# Side-chain substitutions in a minibinder against molybdopterin synthase

A loop phenylalanine sits between two strand tryptophans and a helical methionine, forming a hydrophobic patch bordered by charged residues. This site belongs to the target, the molybdopterin synthase catalytic subunit from the Bacteroidota/Chlorobiota group. A 65-residue minibinder faces it with four strands and a helix.

Target sequence: MVALTLNPIDIEAVVAKLITPASGGVNVFIGTTRNHSHGREVTLLEYEAFEPMAIELMGDLERRAHEQWPLHGVVLVHRLGKVSIGEASVVVGVSASHRKEAFEACRYLIDSLKKEVPVWKREHFADGTVEWSGENQKSQIKKQNKSKSEIKN

Starting binder sequence: MEEIVELEYKKYRLTVIFRDDDIDLILQREGGPDETFRFRKSDRDELERFEAFLNVLLDMVRRQQ

This is the structural model for those sequences.
Amino acid sequence: MVALTLNPIDIEAVVAKLITPASGGVNVFIGTTRNHSHGREVTLLEYEAFEPMAIELMGDLERRAHEQWPLHGVVLVHRLGKVSIGEASVVVGVSASHRKEAFEACRYLIDSLKKEVPVWKREHFADGTVEWSGENQKSQIKKQNKSKSEIKN
Amino acid sequence: MEEIVELEYKKYRLTVIFRDDDIDLILQREGGPDETFRFRKSDRDELERFEAFLNVLLDMVRRQQ
């Protein structure tokens, strides 16, 4: 199951969907919203995505995970819109016969989701400022005094 | 004057058009509707949003290769 949702992610429902009589390993990664980023206090995140592209690429990841491991269930859910501190922004869950496949596939899925799926965020800071960034974070430092990609006048 | 950058990622074509006052980002895939986003260059929040979009997409394209 792959989904983008504006609603809080129901983690208990995710776990319940993954548990099967044949599954001896369930692994869940929960990406939560932290109260800081690069030494600054964060109060809120807002997520956006190219929704049709993101859903299709998440479906591709699910398919590729099933091709690599004998999985029983896969769940990829990313939240969009406003996400409060401590809430889950992303949940990745897998179930398999044994724990090794569950650990490997879960790690593969979260790492690949962050690399391949076009999701980005607006960070709200305690000082009232806001900044946009991508999921793979180096963007805030890139804006300080690197004279590159200036458009010539 | 317009500058146009085209990127491909899997079955998607991304076209970025740099206009005088705006930037257009057009996402195309075969068999689907086009999605167009416009970013006003004079609005710092929108320019930062575009930069975040672009950085995510460039990282994806770079890793494809």
């Amino acid at each position: 199951m792959v989904a983008l949702t504006l609603n809080p992610i129901d983690i208990e429902a995710v776990v319940a969907k993954l548990i099967t009589p044949a599954s001896g390993g369930v692994n869940v990664f929960i990406g939560t919203t932290r109260n800081h980023s690069h030494g600054r206090e964060v109060t809120l995140l807002e997520y956006e995505a190219f929704e049709p592209m993101a859903i299709e690429l998440m479906g591709d990841l699910e398919r590729r995970a099933h091709e690599q491991w004998p999985l029983h269930g896969v769940v990829l859910v990313h939240r969009l819109g406003k996400v409060s501190i401590g809430e889950a922004s992303v949940v990745v869950g897998v179930s398999a016969s044994h724990r090794k496949e569950a650990f490997e596939a879960c790690r593969y899925l979260i790492d690949s989701l962050k690399k391949e799926v076009p999701v980005w965020k607006r960070e709200h800071f305690a000082d009232g400022t806001v900044e946009w960034s991508g999921e793979n974070q180096k963007s805030q430092i890139k804006k300080q005094n690197k004279s590159k990609s200036e458009i010539k006048n | 004057m317009e500058e146009i950058v085209e990127l491909e990622y899997k079955k998607y074509r991304l076209t970025v058009i740099f206009r005088d006052d705006d930037i257009d980002l057009i996402l195309q895939r075969e068999g689907g509707p086009d999605e167009t986003f416009r970013f006003r260059k004079s609005d710092r929040d929108e320019l930062e949003r575009f930069e975040a979009f672009l950085n995510v997409l460039l990282d994806m394209v770079r890793r494809q290769q």

All structures and binding effects here are computed and await experimental confirmation. Each design is compared with the baseline, the best design up to that point.

## 1. Phe37→Lys

Phe37→Lys, in the binder's fourth strand, greatly raises predicted affinity. The phenylalanine only packs against target Phe50. Lysine keeps that contact and adds a salt bridge to target Glu48 and a hydrogen bond to the backbone of target Ala49, while the binder shifts. A hydrocarbon stem with a charged tip plausibly suits this edge of the patch. This design becomes the baseline.

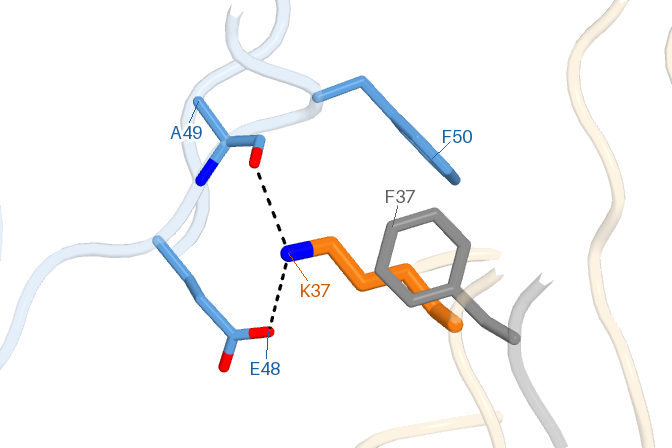
Phe37→Lys, with the old side chain in gray, the new one in orange, and target Glu48, Ala49 and Phe50 in blue. In every panel, a dashed line is a polar contact in that particular model; the description keeps to bonds found in a majority of the models.

## 2. Arg49→Phe and Phe53→Ile

Arg49→Phe with Phe53→Ile, both in the binder's helix, gives a much worse predicted binder. Arg49 forms a salt bridge with target Glu48 and lies against target Trp132. Phenylalanine touches both, plus target Trp120, but cannot pair with the charge. Ile53 keeps target Trp120 while losing Glu48 and Phe50, and the binder moves. This design alone cannot apportion the loss, and neither substitution is kept.

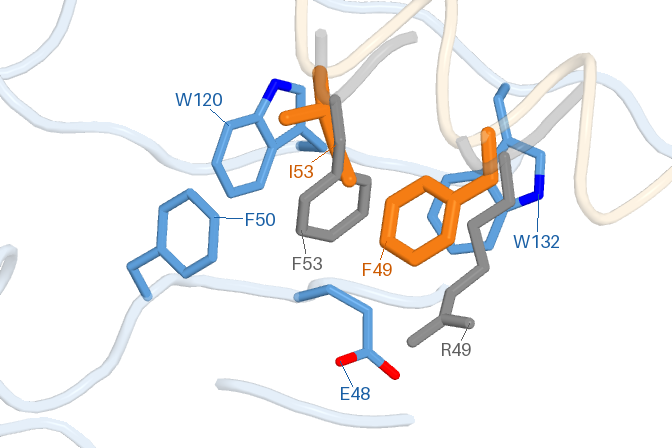
Arg49→Phe and Phe53→Ile beside target Glu48, Phe50, Trp120 and Trp132.

## 3. Arg49→Phe

With Arg49→Phe alone, predicted engagement with the target fades sharply. The variant cannot be placed reliably, so its contacts are unknown. Replacing the arginine is enough for a large loss, probably because its salt bridge to target Glu48 helps anchor the helix. Arg49 stays.

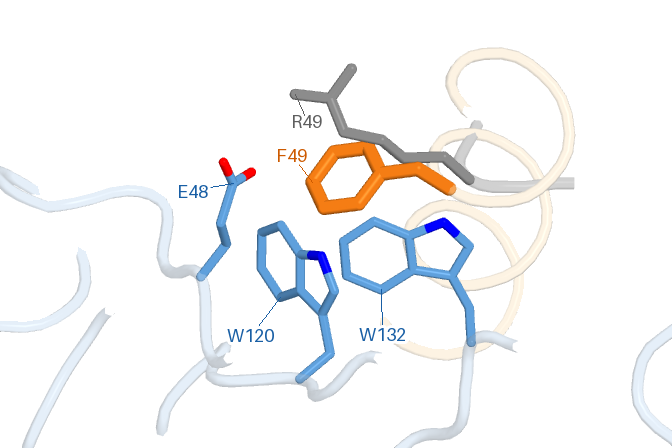
Arg49→Phe with target Glu48, Trp120 and Trp132.

## 4. Arg44→Tyr

With Arg44→Tyr, computed affinity stays about where it was. Neither side chain makes a persistent target contact from this helix position, which fits the neutral result. The baseline is unchanged.

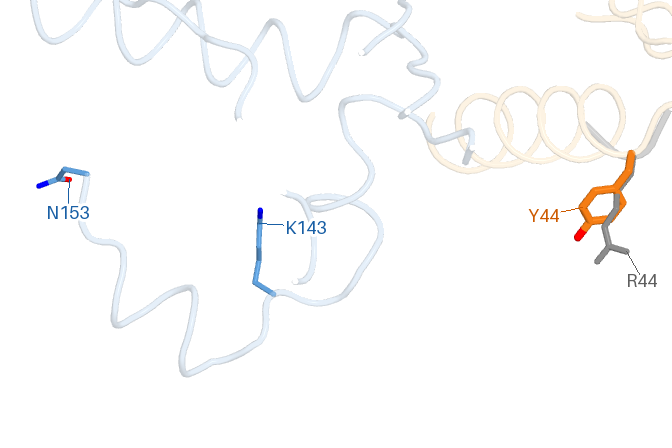
Arg44→Tyr with target Lys143 and Asn153.

## 5. Leu25→His

Leu25→His, in the third strand, sends predicted affinity far down. Both residues only graze target Phe50, but elsewhere the salt bridge from binder Lys37 to target Glu48 disappears, as does a backbone hydrogen bond between binder Ala52 and target Trp120. A polar ring may unsettle this hydrophobic region, despite some new packing farther away. The substitution is dropped.

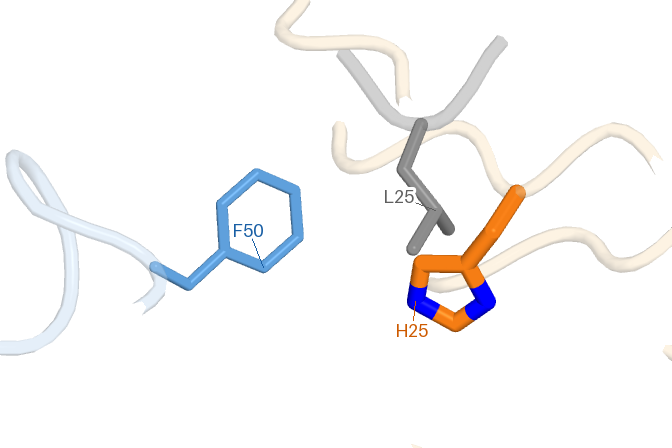
Leu25→His next to target Phe50.

## 6. Leu25→Ile and Leu27→Val

Leu25→Ile with Leu27→Val strengthens the modelled interface. Ile25 rests against target Phe50, which leucine only brushed, and Val27 preserves the contacts with target Phe50 and Met53. Binder Tyr12 also gains packing with target Leu57. Both new residues are β-branched, a shape that favors strands and may seat the sheet better, although their contributions are not separated. Both enter the baseline.

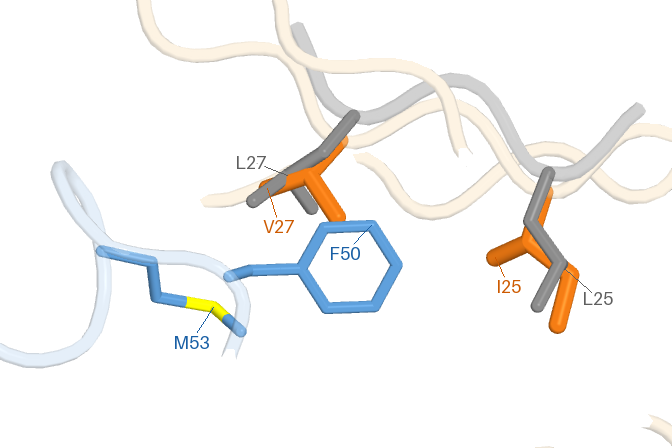
Leu25→Ile and Leu27→Val beside target Phe50 and Met53.

## 7. Tyr12→Ile and Met60→Trp

Tyr12→Ile with Met60→Trp greatly lowers predicted affinity. In the second strand, Tyr12 contacts target Met53 and Leu57 and hydrogen-bonds to Glu56, whereas isoleucine scarcely reaches Met53. In the helix, Trp60 keeps methionine's contact with target Pro118 and adds target Met53, Leu57 and Glu116. The binder shifts, and its Tyr9 loses a hydrogen bond to the Glu116 backbone, which now bonds to Trp60. Either the lost ring or the added bulk could be responsible, and neither change is kept.

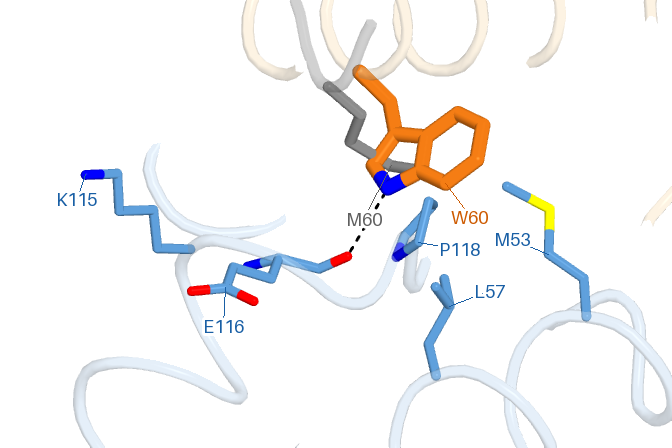
Met60→Trp among target Met53, Leu57, Glu116 and Pro118.

## 8. Phe53→Val

Phe53→Val yields a better predicted binder. Phenylalanine touches target Glu48, Phe50, Trp120 and Trp132, while valine retains only Phe50 and Trp120. Along the helix, binder Asp45, Met60 and Arg63 gain packing with target Trp132, Glu116 and Lys115, respectively, though binder Val56 loses target Trp120. The smaller side chain may let the helix settle more evenly. Val53 joins the baseline.

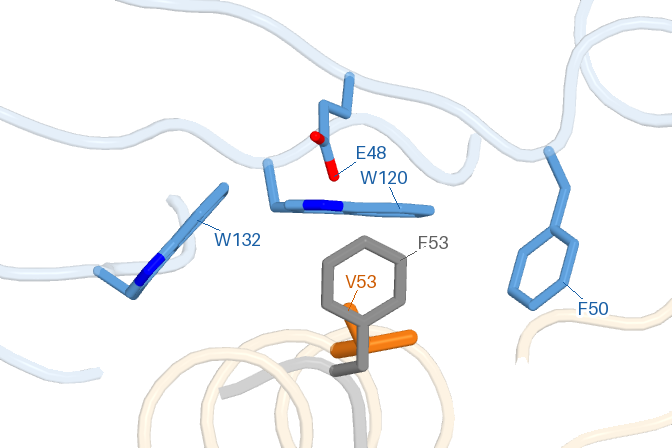
Phe53→Val facing target Glu48, Phe50, Trp120 and Trp132.

## 9. Glu35→Met and Asp45→Val

With Glu35→Met and Asp45→Val, engagement is expected to weaken greatly. Glu35, in the fourth strand, lies against target Phe50 and Pro52 and hydrogen-bonds to the Glu51 backbone. Asp45, in the helix, pairs with target Arg122 and hydrogen-bonds to Trp132. The variant docks differently, with Met35 against target Pro118, Val119 and Trp120 and Val45 lacking a stable partner. The lost polar contacts probably help set the orientation. Both acids stay.

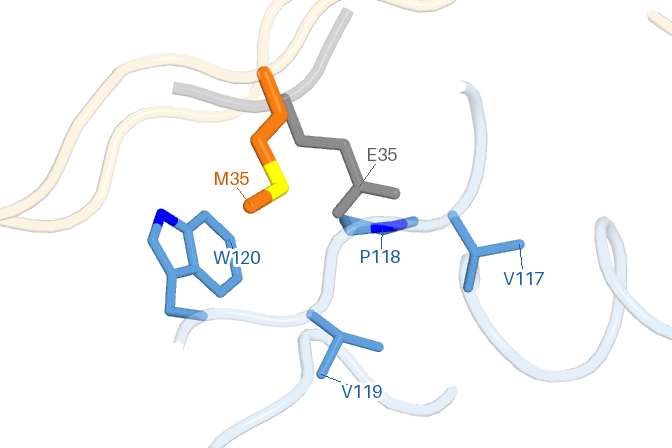
Glu35→Met near target Pro118, Val119 and Trp120, with the old binder laid onto the new pose.

## 10. Val53→Met

With Val53→Met, computed affinity falls. Methionine contacts the same target residues, Phe50 and Trp120, while packing against target Trp132 passes from binder Asp45 to binder Glu48. The longer side chain may disturb the seating of the helix, consistent with valine's advantage over phenylalanine. Val53 is retained.

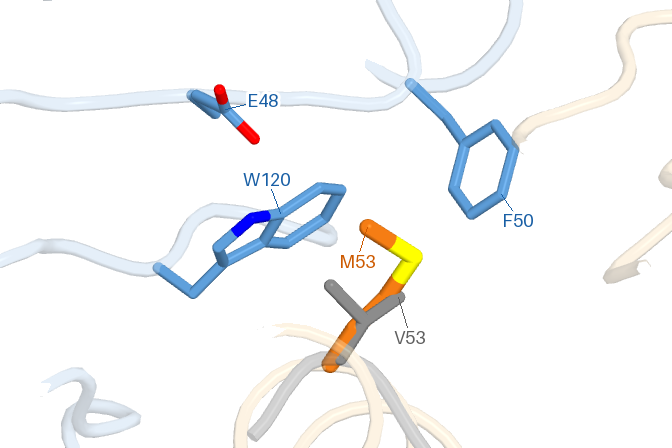
Val53→Met beside target Glu48, Phe50 and Trp120.

## 11. Arg29→Glu and Glu35→Trp

Arg29→Glu with Glu35→Trp moves predicted affinity down. The charge reversal in the binder's loop replaces a salt bridge to target Glu56 with two neighboring negative charges. Trp35 still touches target Pro52 but loses Phe50 and the hydrogen bond to the Glu51 backbone. Each change could contribute, and both are discarded.

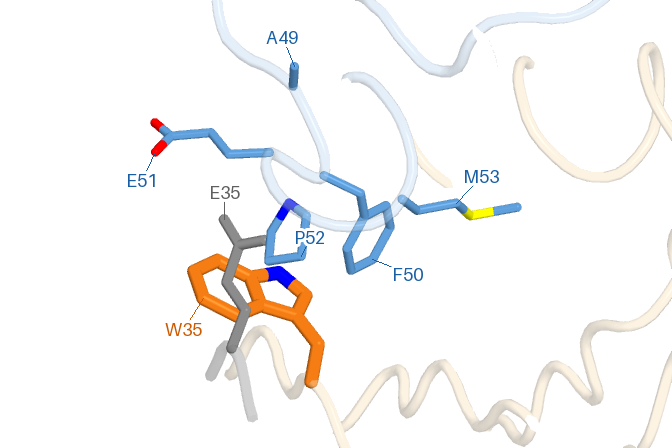
Glu35→Trp near target Phe50, Glu51 and Pro52.

## 12. Ile25→Val

Ile25→Val leaves the modelled interface about as strong as before. Valine still packs against target Phe50, suggesting that either β-branched hydrophobic residue serves here. The baseline keeps Ile25.

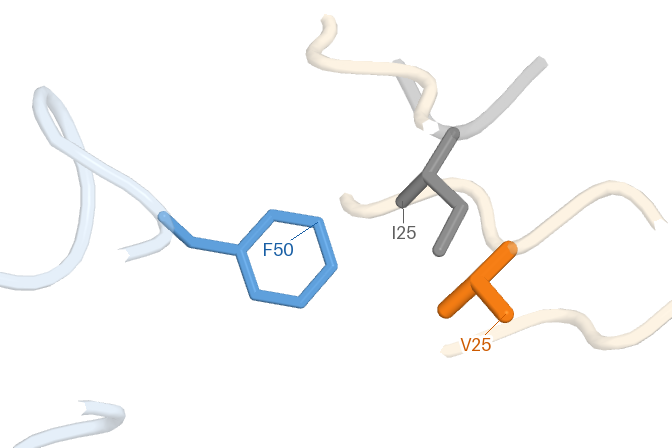
Ile25→Val next to target Phe50.

## 13. Tyr12→Leu and Met60→Lys

Tyr12→Leu with Met60→Lys sharply lowers predicted affinity. In the baseline, Tyr12 meets target Met53, Glu56 and Leu57, and Met60 meets target Glu116 and Pro118. No dependable arrangement emerges for the variant, so new contacts cannot explain the loss. Removing the ring and putting a charge at a packing position are both possible causes. Neither substitution is kept.

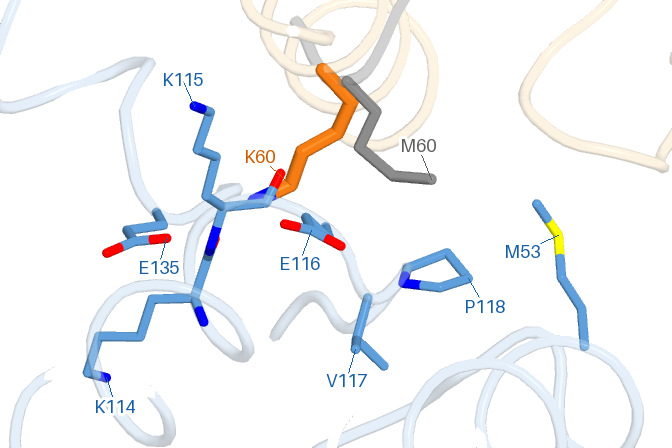
Met60→Lys near target Met53, Glu116 and Pro118, with the variant laid onto the earlier design's pose.

## 14. Tyr9→His

Tyr9→His, in the first strand, makes a worse predicted binder. Tyrosine covers target Met53 and Leu57 and hydrogen-bonds to the backbone of target Glu116. Histidine holds no lasting contact, the binder shifts, and binder Lys10 loses its salt bridge to Glu116. The shorter, more polar ring apparently cannot span these partners. Tyr9 stays.

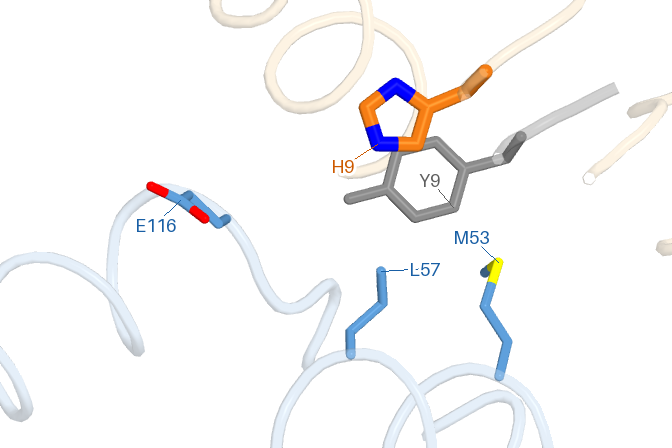
Tyr9→His with target Met53, Leu57 and Glu116.

## 15. Glu35→Gln

The Glu35→Gln variant's predicted engagement drops steeply. The binder adopts a different orientation, and position 35 leaves target Phe50, Glu51 and Pro52 for target Pro118, Trp120 and the Val119 backbone. Because glutamine is nearly the same size, the carboxylate itself seems to matter, perhaps as a stronger hydrogen-bond acceptor. The methionine and tryptophan designs also lack the bond to the Glu51 backbone. Glu35 is retained.

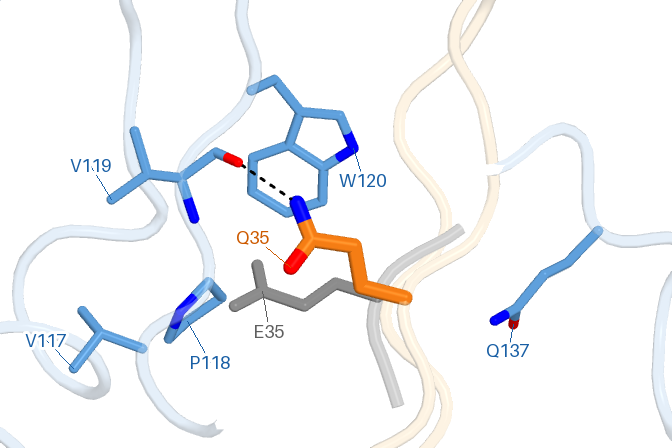
Glu35→Gln near target Pro118, Val119 and Trp120, with the old binder laid onto the new pose.

## 16. Glu48→Ala

With Glu48→Ala in the binder's helix, computed affinity is essentially unchanged. Glutamate only skims target Val130 and Trp132, and alanine skims Trp132, so there seems little to lose. The baseline stands.

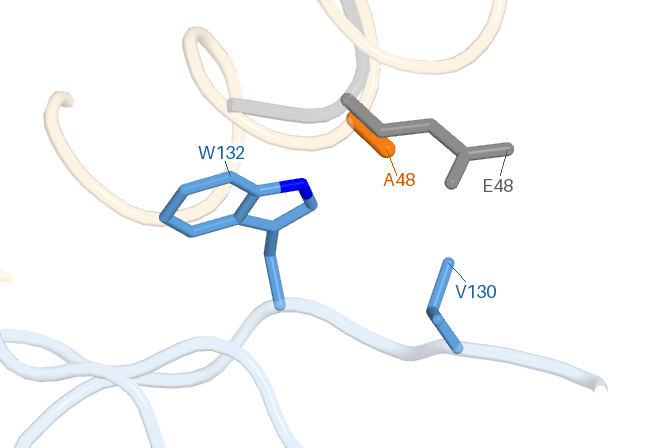
Binder Glu48→Ala beside target Val130 and Trp132.

## 17. Tyr12→Phe

For Tyr12→Phe, predicted affinity is about flat. Phenylalanine keeps the packing with target Met53 and Leu57 and touches target Glu56 without a hydrogen bond. The hydroxyl therefore looks dispensable. The ring may matter more, although the isoleucine and leucine designs also changed binder Met60. Tyr12 remains.

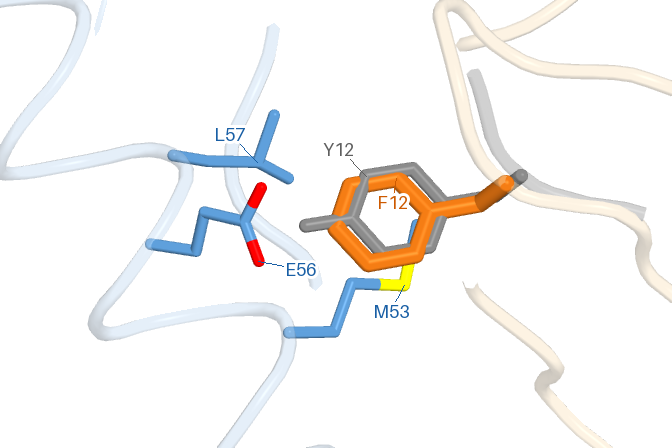
Tyr12→Phe against target Met53, Glu56 and Leu57.

## 18. Arg63→Asn

Arg63→Asn, near the end of the helix, leaves modelled binding much the same. Both residues lie against target Lys115, a contact that apparently does not depend on arginine's length or charge. The substitution is not carried forward.

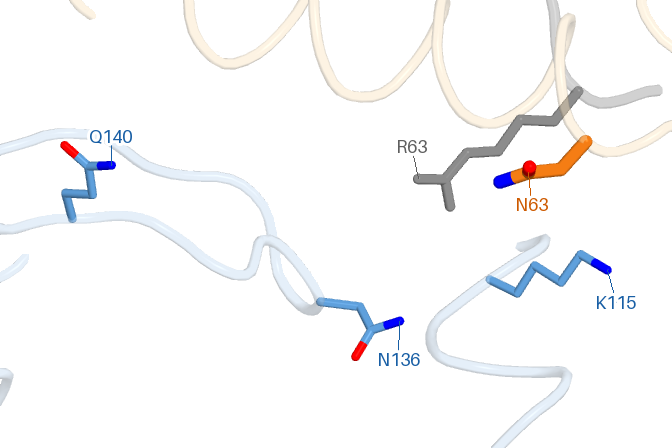
Arg63→Asn with target Lys115, Asn136 and Gln140.

## 19. Val53→Asp

Val53→Asp greatly lowers predicted affinity. Aspartate still touches target Phe50 and Trp120, and even hydrogen-bonds to Trp120, but it brings a negative charge close to target Glu48. The binder shifts, and its Asp45 loses contact with target Trp132. Repulsion and the cost of burying a charge probably outweigh the new bond. Val53 stays.

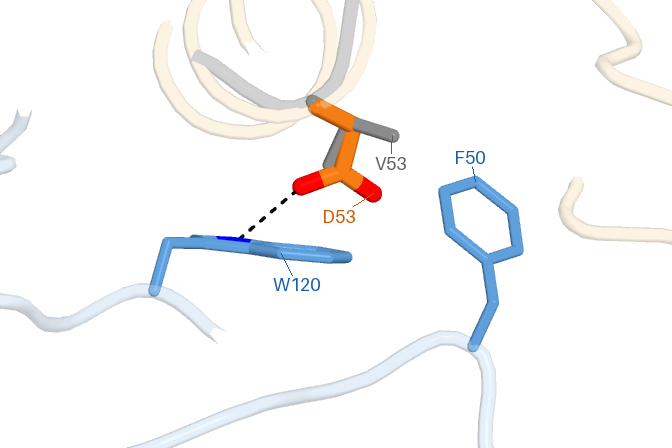
Val53→Asp beside target Phe50 and Trp120, with the old binder laid onto the new pose.

## The best design

Design 8 is the best overall, carrying Leu25→Ile, Leu27→Val, Phe37→Lys and Phe53→Val. Its predicted binding is far better than that of the start, and its interface is modelled with confidence.

Final binder sequence: MEEIVELEYKKYRLTVIFRDDDIDIIVQREGGPDETKRFRKSDRDELERFEAVLNVLLDMVRRQQ

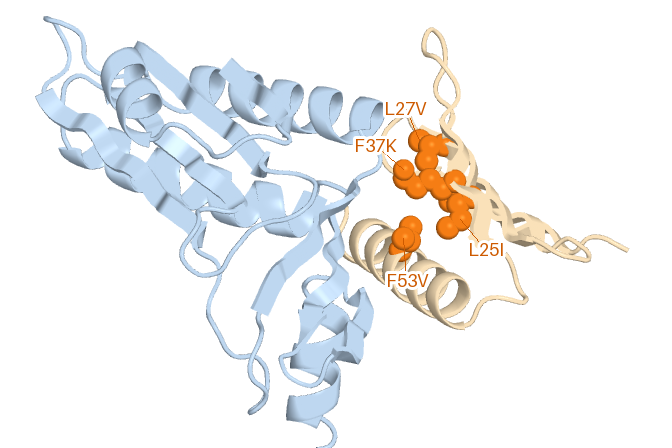
The final complex, with the target in pale blue, the binder in pale orange, and side chains that differ from the start as orange spheres.

## What this target wants from a binder

Around target Phe50, Met53 and Trp120, the predictions favor compact hydrophobic binder residues: isoleucine or valine at 25, alongside valine at 27, and valine at 53. Over target Met53 and Leu57 they favor aromatic rings, with tyrosine at binder position 9 and tyrosine or phenylalanine at 12.

At the rim, they favor binder Glu35 at the target Glu51 backbone, binder Arg49 paired with target Glu48, and binder Lys37, which in the final model bonds to the target Ala49 backbone and lies against Phe50 and Trp120. Binder Arg29, Asp45 and Met60 also seem worth keeping, though each is changed only alongside another residue. Binder positions 44, 48 and 63 tolerate the substitutions tried.

The predictions disfavor histidine at 9 or 25, a long, bulky or acidic residue at 53, and removal of the charge at 35 or 49. Extra contacts from a larger side chain do not by themselves improve predicted binding.